The site on this cupin domain-containing protein poses a mixed chemical problem. Glutamates crowd its loops, a few basic residues lie among them, and aromatic and polar side chains share its strands, so a binder must accommodate both kinds of charge while covering uncharged surface.

Target sequence: MKLVMLSQDTVEASEPFLPAQEKIVSGHPQQQVWQHYSNQGRVFHAGVWQSDIGKWNVNYTEEEYCHILEGVSVVTDTFGTSTILKVGDHFVVPAGFNGTWEVVEPTKKIYVVYEESVAES

Starting nanobody (VHH): QVQLQESGGGLVQAGGSLRLSCAKSGRTSYIHAMGWFRQAPGKEREFVAAIRLGRGSTNYADSVKGRFTILRDKGMNTAYLQMNSLEPEDTAVYYCAARPYPESSTDDFAFWGQGTQVTVSS

In silico complex, binder last:
Amino acid sequence: MKLVMLSQDTVEASEPFLPAQEKIVSGHPQQQVWQHYSNQGRVFHAGVWQSDIGKWNVNYTEEEYCHILEGVSVVTDTFGTSTILKVGDHFVVPAGFNGTWEVVEPTKKIYVVYEESVAES
Amino acid sequence: QVQLQESGGGLVQAGGSLRLSCAKSGRTSYIHAMGWFRQAPGKEREFVAAIRLGRGSTNYADSVKGRFTILRDKGMNTAYLQMNSLEPEDTAVYYCAARPYPESSTDDFAFWGQGTQVTVSS
């Protein structure tokens, strides 16, 4: 196994896409991803994400680590608390987070996503 | 380019069953979930079911729980919707959808098929 570099342009970008129309609050937050790594079970993923200016509703169901590479975003939770996210900020969006993500300046981030196992019942 | 092709729609009597299929093709390595939505005449498109391609976790709208089952093949290229105990209210165009990473919600799908008609007669 070799190291996978997330800072190199070694994968093709996705097609551009938008959040679902009913989730968009404002703007035209067109997005792309560069999917650098997925494990064999496809439950652990790492790459780069980019979005144009816009605001949309978010409802996270997976654990996500983020590191902001470019731009400015504001994430607001359902309690009304806003966090300004700038270059160099790194954080976790835990599964169960609800709120809005607003891109104020076109934003690019490293992401790491983990889908936790559901206990068998 | 991500391409989604639905099949299996049609006309069925109330109480009957149908199985919808959706095959994804093209550059799909960044697609991590597939799902189904439906739109009845004069109504907004609504979520029906989704499945994560990795662990196979599923999620359903309350209106279809216990009657519909979403499945995927082991190759992770096809999602199925098994619809049992169909009611006239299930009449709609059914759309396959796909979700890339990273994503802010399991019901926030970005790529869509053309839809397949399901009609349930009383």

Numbering runs sequentially along each chain rather than by an antibody scheme. All structures and outcomes here are computed predictions, and none comes from an experiment. Each round makes one mutation in the template, the best design so far.

## Round 1: Tyr101

The tyrosine 101 to histidine mutation leaves predicted affinity about unchanged. In CDR3, tyrosine lies against the target's His45, Glu62 and Val113 and hydrogen-bonds to Glu62. Histidine exchanges Glu62 for the target's Tyr111, apparently an even trade, and the template keeps tyrosine.

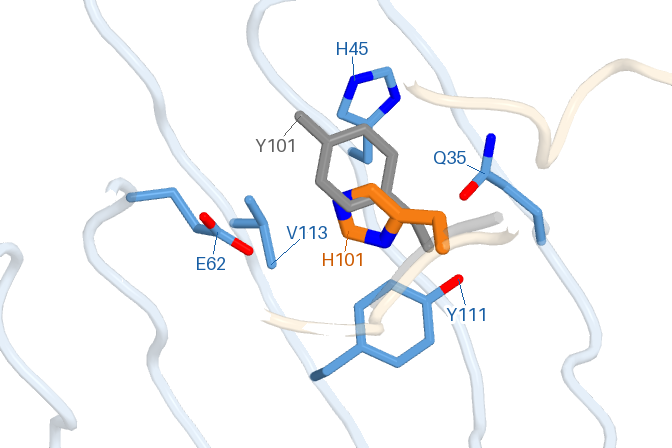
Tyrosine 101 (gray) to histidine (orange), with target Gln35, His45, Glu62, Tyr111 and Val113 in blue. Here and below, any dashes link polar atoms that lie close in one sampled model; the description keeps to bonds found in a majority of the models.

## Round 2: Tyr101

The tyrosine 101 to glutamine variant is a stronger predicted binder than the template, and replaces it. On the target, glutamine keeps His45, leaves Glu62 and Val113, and reaches Gln35 and Tyr111. Histidine also reaches Tyr111, so the advantage may lie in how the flexible amide fits beside Gln35.

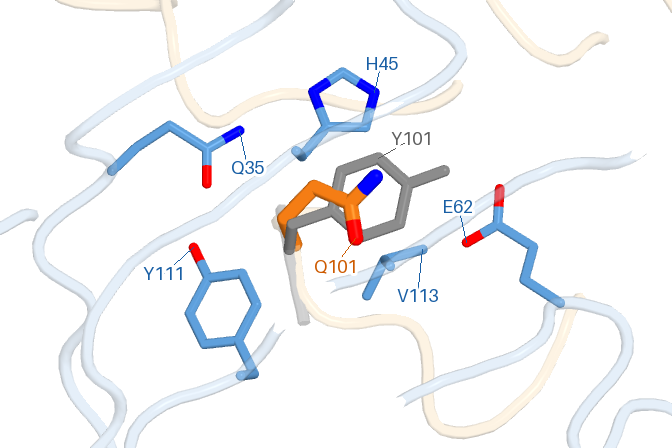
Tyrosine 101 to glutamine, with target Gln35, His45, Glu62, Tyr111 and Val113.

## Round 3: Thr106

In the model, the threonine 106 to glutamate variant seems to bind more strongly, and it becomes the template. Threonine rests on the target's Thr61, whereas glutamate only grazes Thr61 and Asn59. The benefit may be indirect, since its CDR3 neighbor Ser105 gains hydrogen bonds to that asparagine.

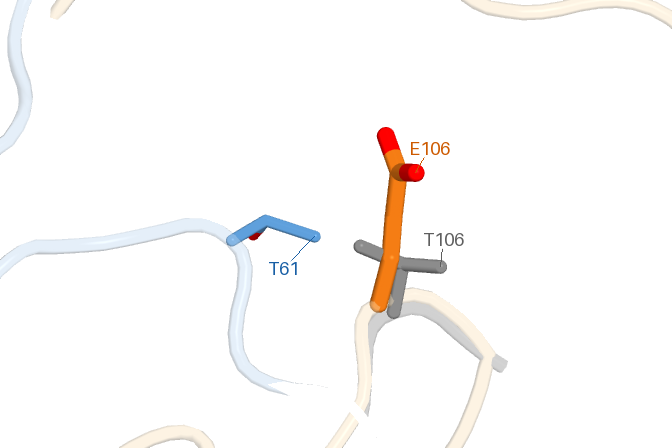
Threonine 106 to glutamate, with target Thr61.

## Round 4: Asp108

Following mutation of aspartate 108 to glutamate, the binder is predicted to bind more weakly. Both CDR3 acids touch the target's Pro19 and hydrogen-bond to its Ala20 backbone. The longer side chain may shift the wider fit, as the binder's His32 loses its hydrogen bond and packing with target Glu62. Aspartate stays.

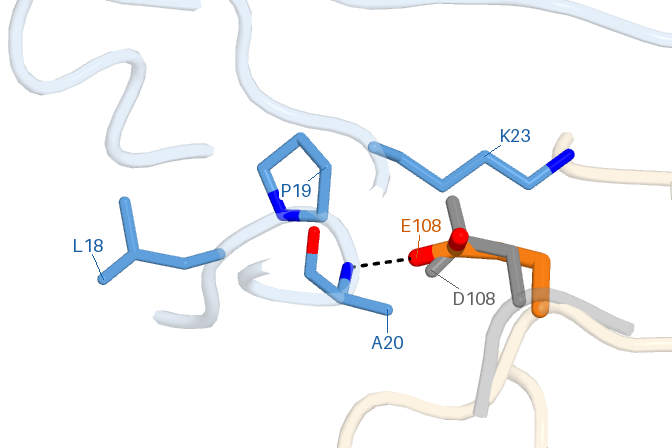
Aspartate 108 to glutamate, with target Leu18, Pro19, Ala20 and Lys23.

## Round 5: Arg55

Engineered into the template, the arginine 55 to tyrosine mutation preserves modelled binding but is not adopted. Tyrosine still covers the target's Val43, Glu115 and Ser117, without arginine's hydrogen bonds to Tyr114, Glu115 and Ser117. Those CDR2 bonds therefore appear dispensable.

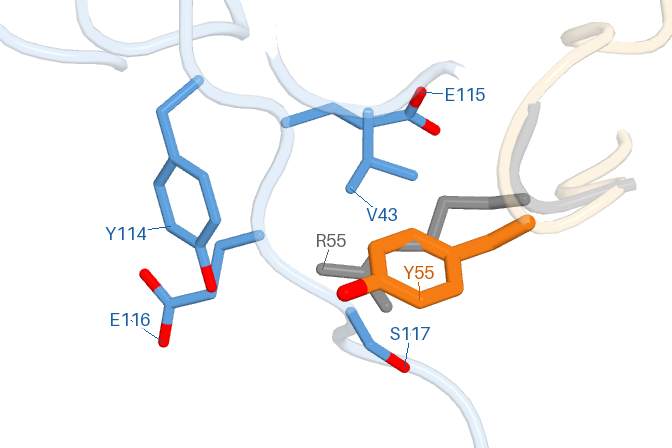
Arginine 55 to tyrosine, with target Val43 and Tyr114 through Ser117.

## Round 6: Leu53

The interaction made by the leucine 53 to isoleucine variant keeps roughly the template's predicted strength. This CDR2 leucine has no lasting contact with the target, while isoleucine meets the target's Arg42. The added contact brings no evident benefit, and leucine remains.

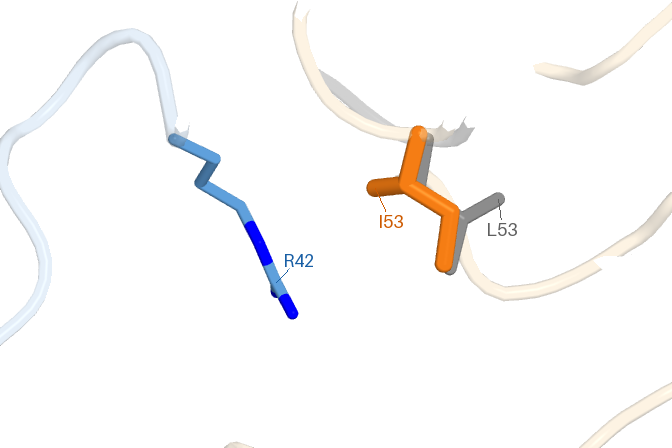
Leucine 53 to isoleucine, with target Arg42.

## Round 7: Phe109

The phenylalanine 109 to glycine mutation severely compromises predicted affinity and is discarded. Neither residue consistently touches the target, so direct contacts cannot explain the drop. The ring probably supports the conformation of CDR3, which glycine would loosen. Elsewhere, the binder's His32 loses its hold on target Glu62.

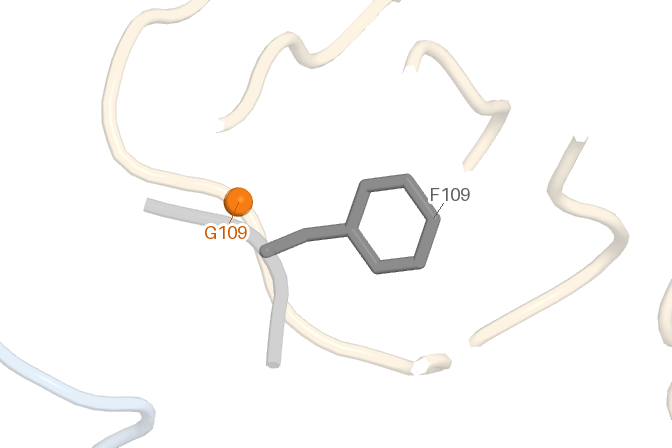
Phenylalanine 109 to glycine, with no target residue near enough to draw.

## Round 8: Ser104

The serine 104 to glutamate variant is a weaker computed binder than the template, which stands. Serine sits against the target's Val58 and pairs backbone to backbone with Asn59. Glutamate instead bonds to target Thr61, close to Glu62, and the binder's Ser105 also releases Asn59. Charge repulsion and lost hydrogen bonds plausibly both contribute.

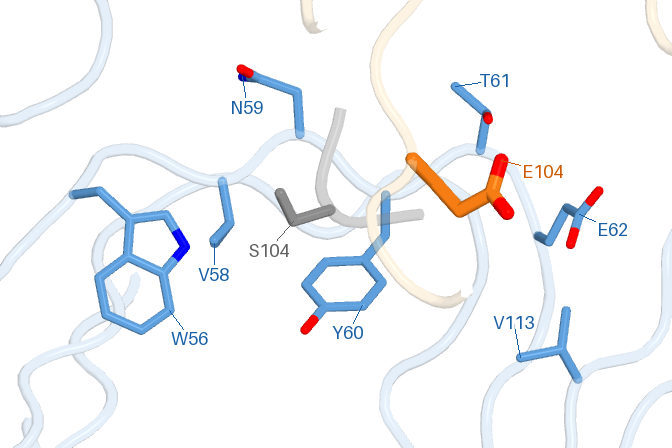
Serine 104 to glutamate, with target residues including Val58 through Glu62.

## Round 9: Tyr30

The tyrosine 30 to phenylalanine variant appears, as modelled, to bind about as strongly as the template. Either ring in this CDR1 position lies on the target's Ser14, Val33 and Gln35, suggesting that the hydroxyl adds little. Tyrosine is retained.

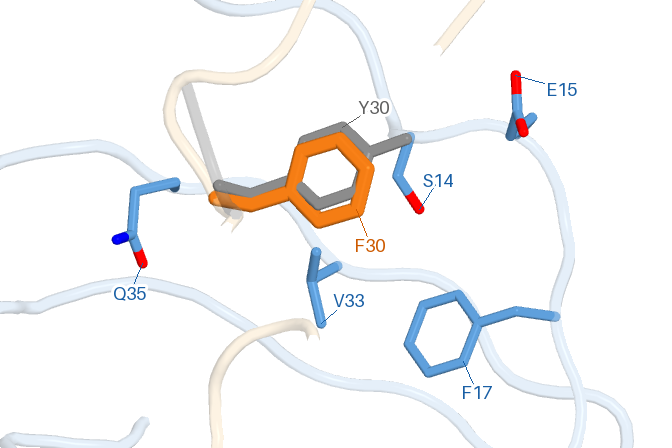
Tyrosine 30 to phenylalanine, with target Ser14, Glu15, Phe17, Val33 and Gln35.

## Round 10: Arg55

After mutation of arginine 55 to glycine, the binder is expected to bind about as strongly as before. Side-chain contacts give way to backbone hydrogen bonds with the target's Glu115 and Val118. Together with the tyrosine result, this suggests a tolerant position. Arginine stays.

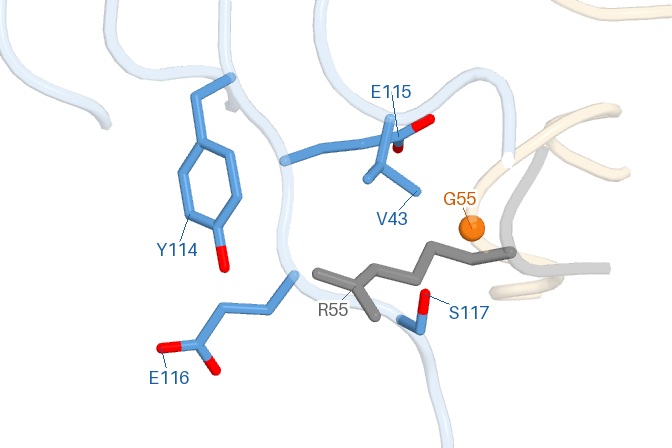
Arginine 55 to glycine, with target Val43 and Tyr114 through Ser117.

## Round 11: Ser105

Introduced into the template, the serine 105 to arginine mutation loosens predicted binding and is dropped. Serine hydrogen-bonds to both the side chain and backbone of the target's Asn59. Arginine makes only a backbone bond there and leans on target Thr61, while the binder's Ser104 loses its Asn59 bond. Arginine may be too bulky for this close approach.

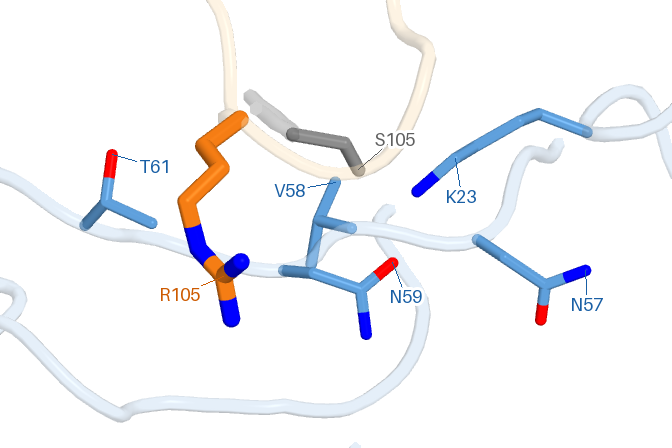
Serine 105 to arginine, with target Lys23, Asn57, Val58, Asn59 and Thr61.

## Round 12: Glu103

The modelled interaction of the glutamate 103 to lysine variant loses strength against the template, so glutamate remains. Lysine keeps the hydrogen bond to target Thr61 and turns a like-charge approach to Glu62 into a salt bridge. However, the binder's Arg52 and His32 lose their bonds to that same glutamate, suggesting that lysine displaces more useful partners.

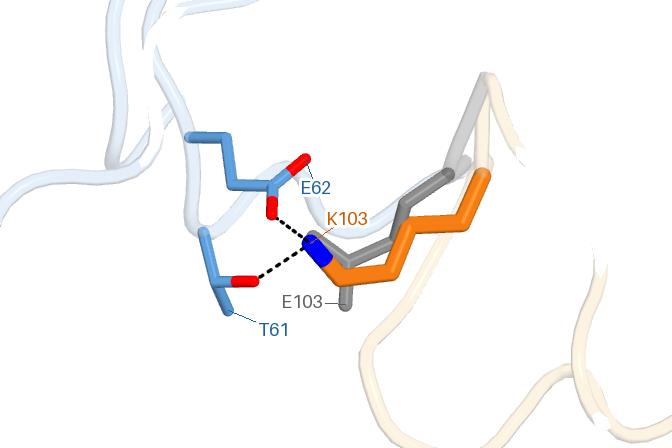
Glutamate 103 to lysine, with target Thr61 and Glu62.

## Round 13: Arg27

The arginine 27 to isoleucine mutation compromises computed affinity and is not kept. This CDR1 arginine forms a salt bridge with the target's Glu12 and hydrogen-bonds to the backbone of Glu12 and Ala13. Isoleucine merely rests against Glu12, so the missing polar bonds are the likely cost.

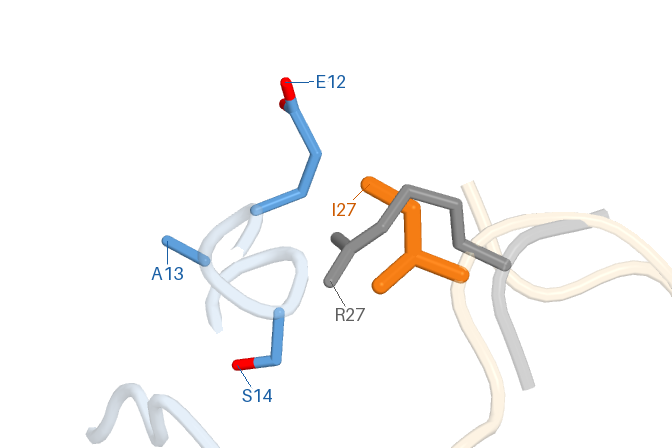
Arginine 27 to isoleucine, with target Glu12, Ala13 and Ser14.

## Round 14: Phe111

The phenylalanine 111 to tryptophan variant is a weaker predicted binder than the template and is set aside. At the end of CDR3, phenylalanine spans the target's Glu15 and Phe17. Tryptophan touches only Phe17, perhaps because its larger ring cannot settle against both.

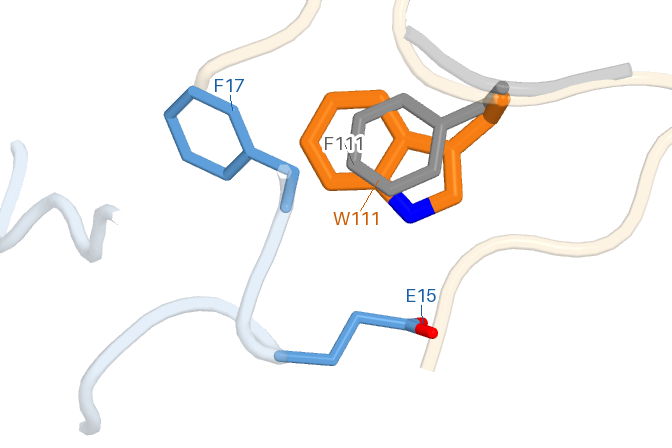
Phenylalanine 111 to tryptophan, with target Glu15 and Phe17.

## Round 15: Arg52

The prediction suggests that the arginine 52 to lysine variant binds more strongly, and it becomes the template. In CDR2, lysine keeps the hydrogen bond to target Thr61 and the salt bridge to Glu62, and still touches Glu115 but no longer bridges to it. The contacts do not readily explain the gain, although the smaller charged group may fit better.

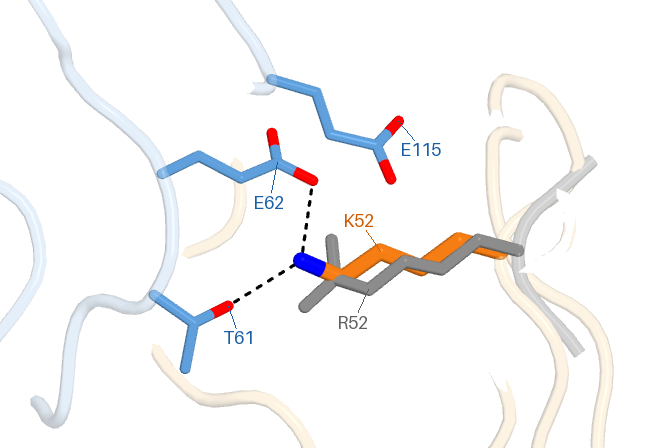
Arginine 52 to lysine, with target Thr61, Glu62 and Glu115.

## Round 16: Asp108

Following mutation of aspartate 108 to glutamate in this template, predicted binding is about as strong as before, and aspartate stays. Both acids contact the target's Pro19 and Lys23 and bond to its Ala20 backbone. The penalty of round 4 does not recur, so it seems to depend on the surrounding interface.

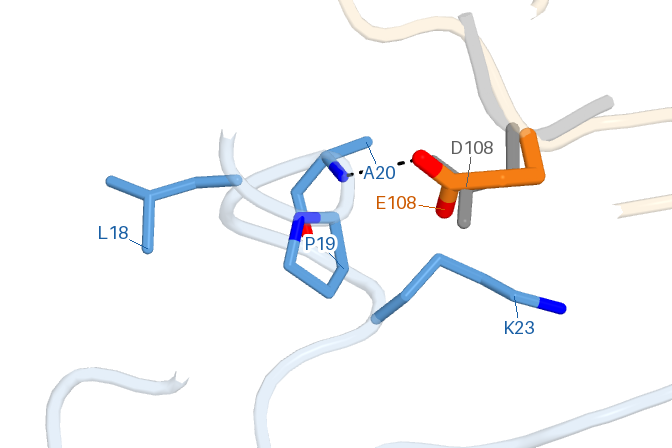
Aspartate 108 to glutamate, with target Leu18, Pro19, Ala20 and Lys23.

## Round 17: Tyr30

Built into the current template, the tyrosine 30 to phenylalanine mutation again preserves modelled binding and is not carried forward. Contacts with the target's Ser14, Val33 and Gln35 persist, consistent with the ring doing the work.

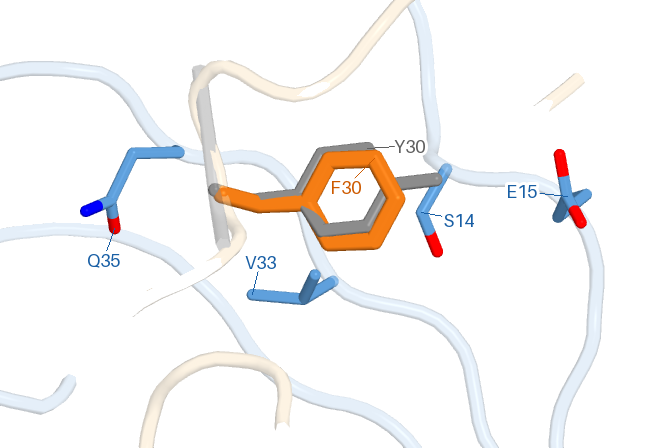
Tyrosine 30 to phenylalanine, with target Ser14, Glu15, Val33 and Gln35.

## Round 18: Ser105

The predicted interaction of the serine 105 to threonine variant gains strength over the template, and the mutation is kept. Threonine retains the bond to the target's Asn59 backbone and trades side-chain bonds with Lys23 and Asn59 for packing against Asn59. Its extra methyl may seat the loop better, as the binder's Ser104 gains bonds to target Thr61. Framework Arg45 also forms a salt bridge with target Glu22.

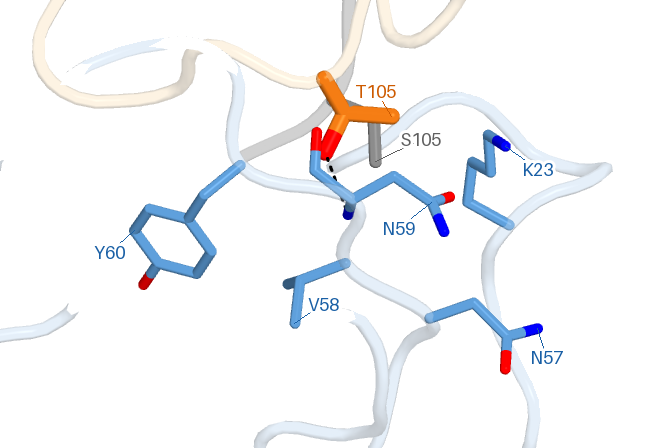
Serine 105 to threonine, with target Lys23 and Asn57 through Tyr60.

## What the predictions favor

The best design combines tyrosine 101 to glutamine, threonine 106 to glutamate, arginine 52 to lysine and serine 105 to threonine. It is predicted to bind far more strongly than the starting nanobody, with a confidently modelled interface.

Final sequence: QVQLQESGGGLVQAGGSLRLSCAKSGRTSYIHAMGWFRQAPGKEREFVAAIKLGRGSTNYADSVKGRFTILRDKGMNTAYLQMNSLEPEDTAVYYCAARPQPESTEDDFAFWGQGTQVTVSS

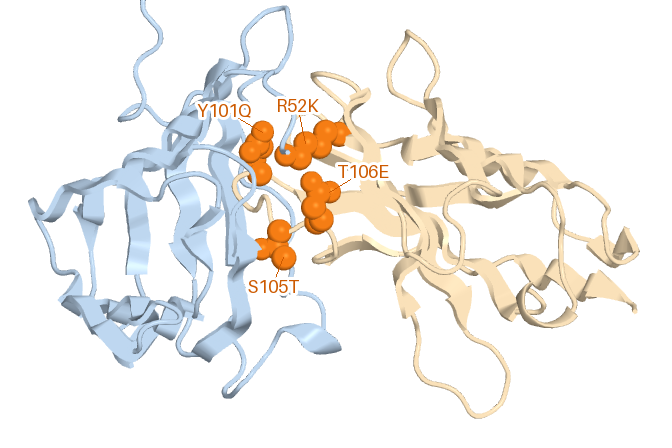
The final complex, with the target pale blue, the binder pale orange and the mutated side chains as orange spheres.

CDR3 carries much of the interface. The predictions favor glutamine at binder position 101, against the target's Gln35, His45 and Tyr111, and a small hydroxyl side chain at 105, preferably threonine, against its Asn59. They also favor glutamate at 106, phenylalanine at 111 beside target Phe17, and phenylalanine at 109, probably as internal support. Aspartate is the safer acid at 108.

In the other loops, they favor positive charges matched to target glutamates, with Arg27 at Glu12 and Lys52 at Glu62. Binder position 30 accepts tyrosine or phenylalanine, and 53 and 55 tolerate the replacements tried. The predictions argue against glycine at 109, isoleucine at 27, arginine at 105, tryptophan at 111, glutamate at 104, and a lysine at 103 that appears to compete for an already engaged target glutamate.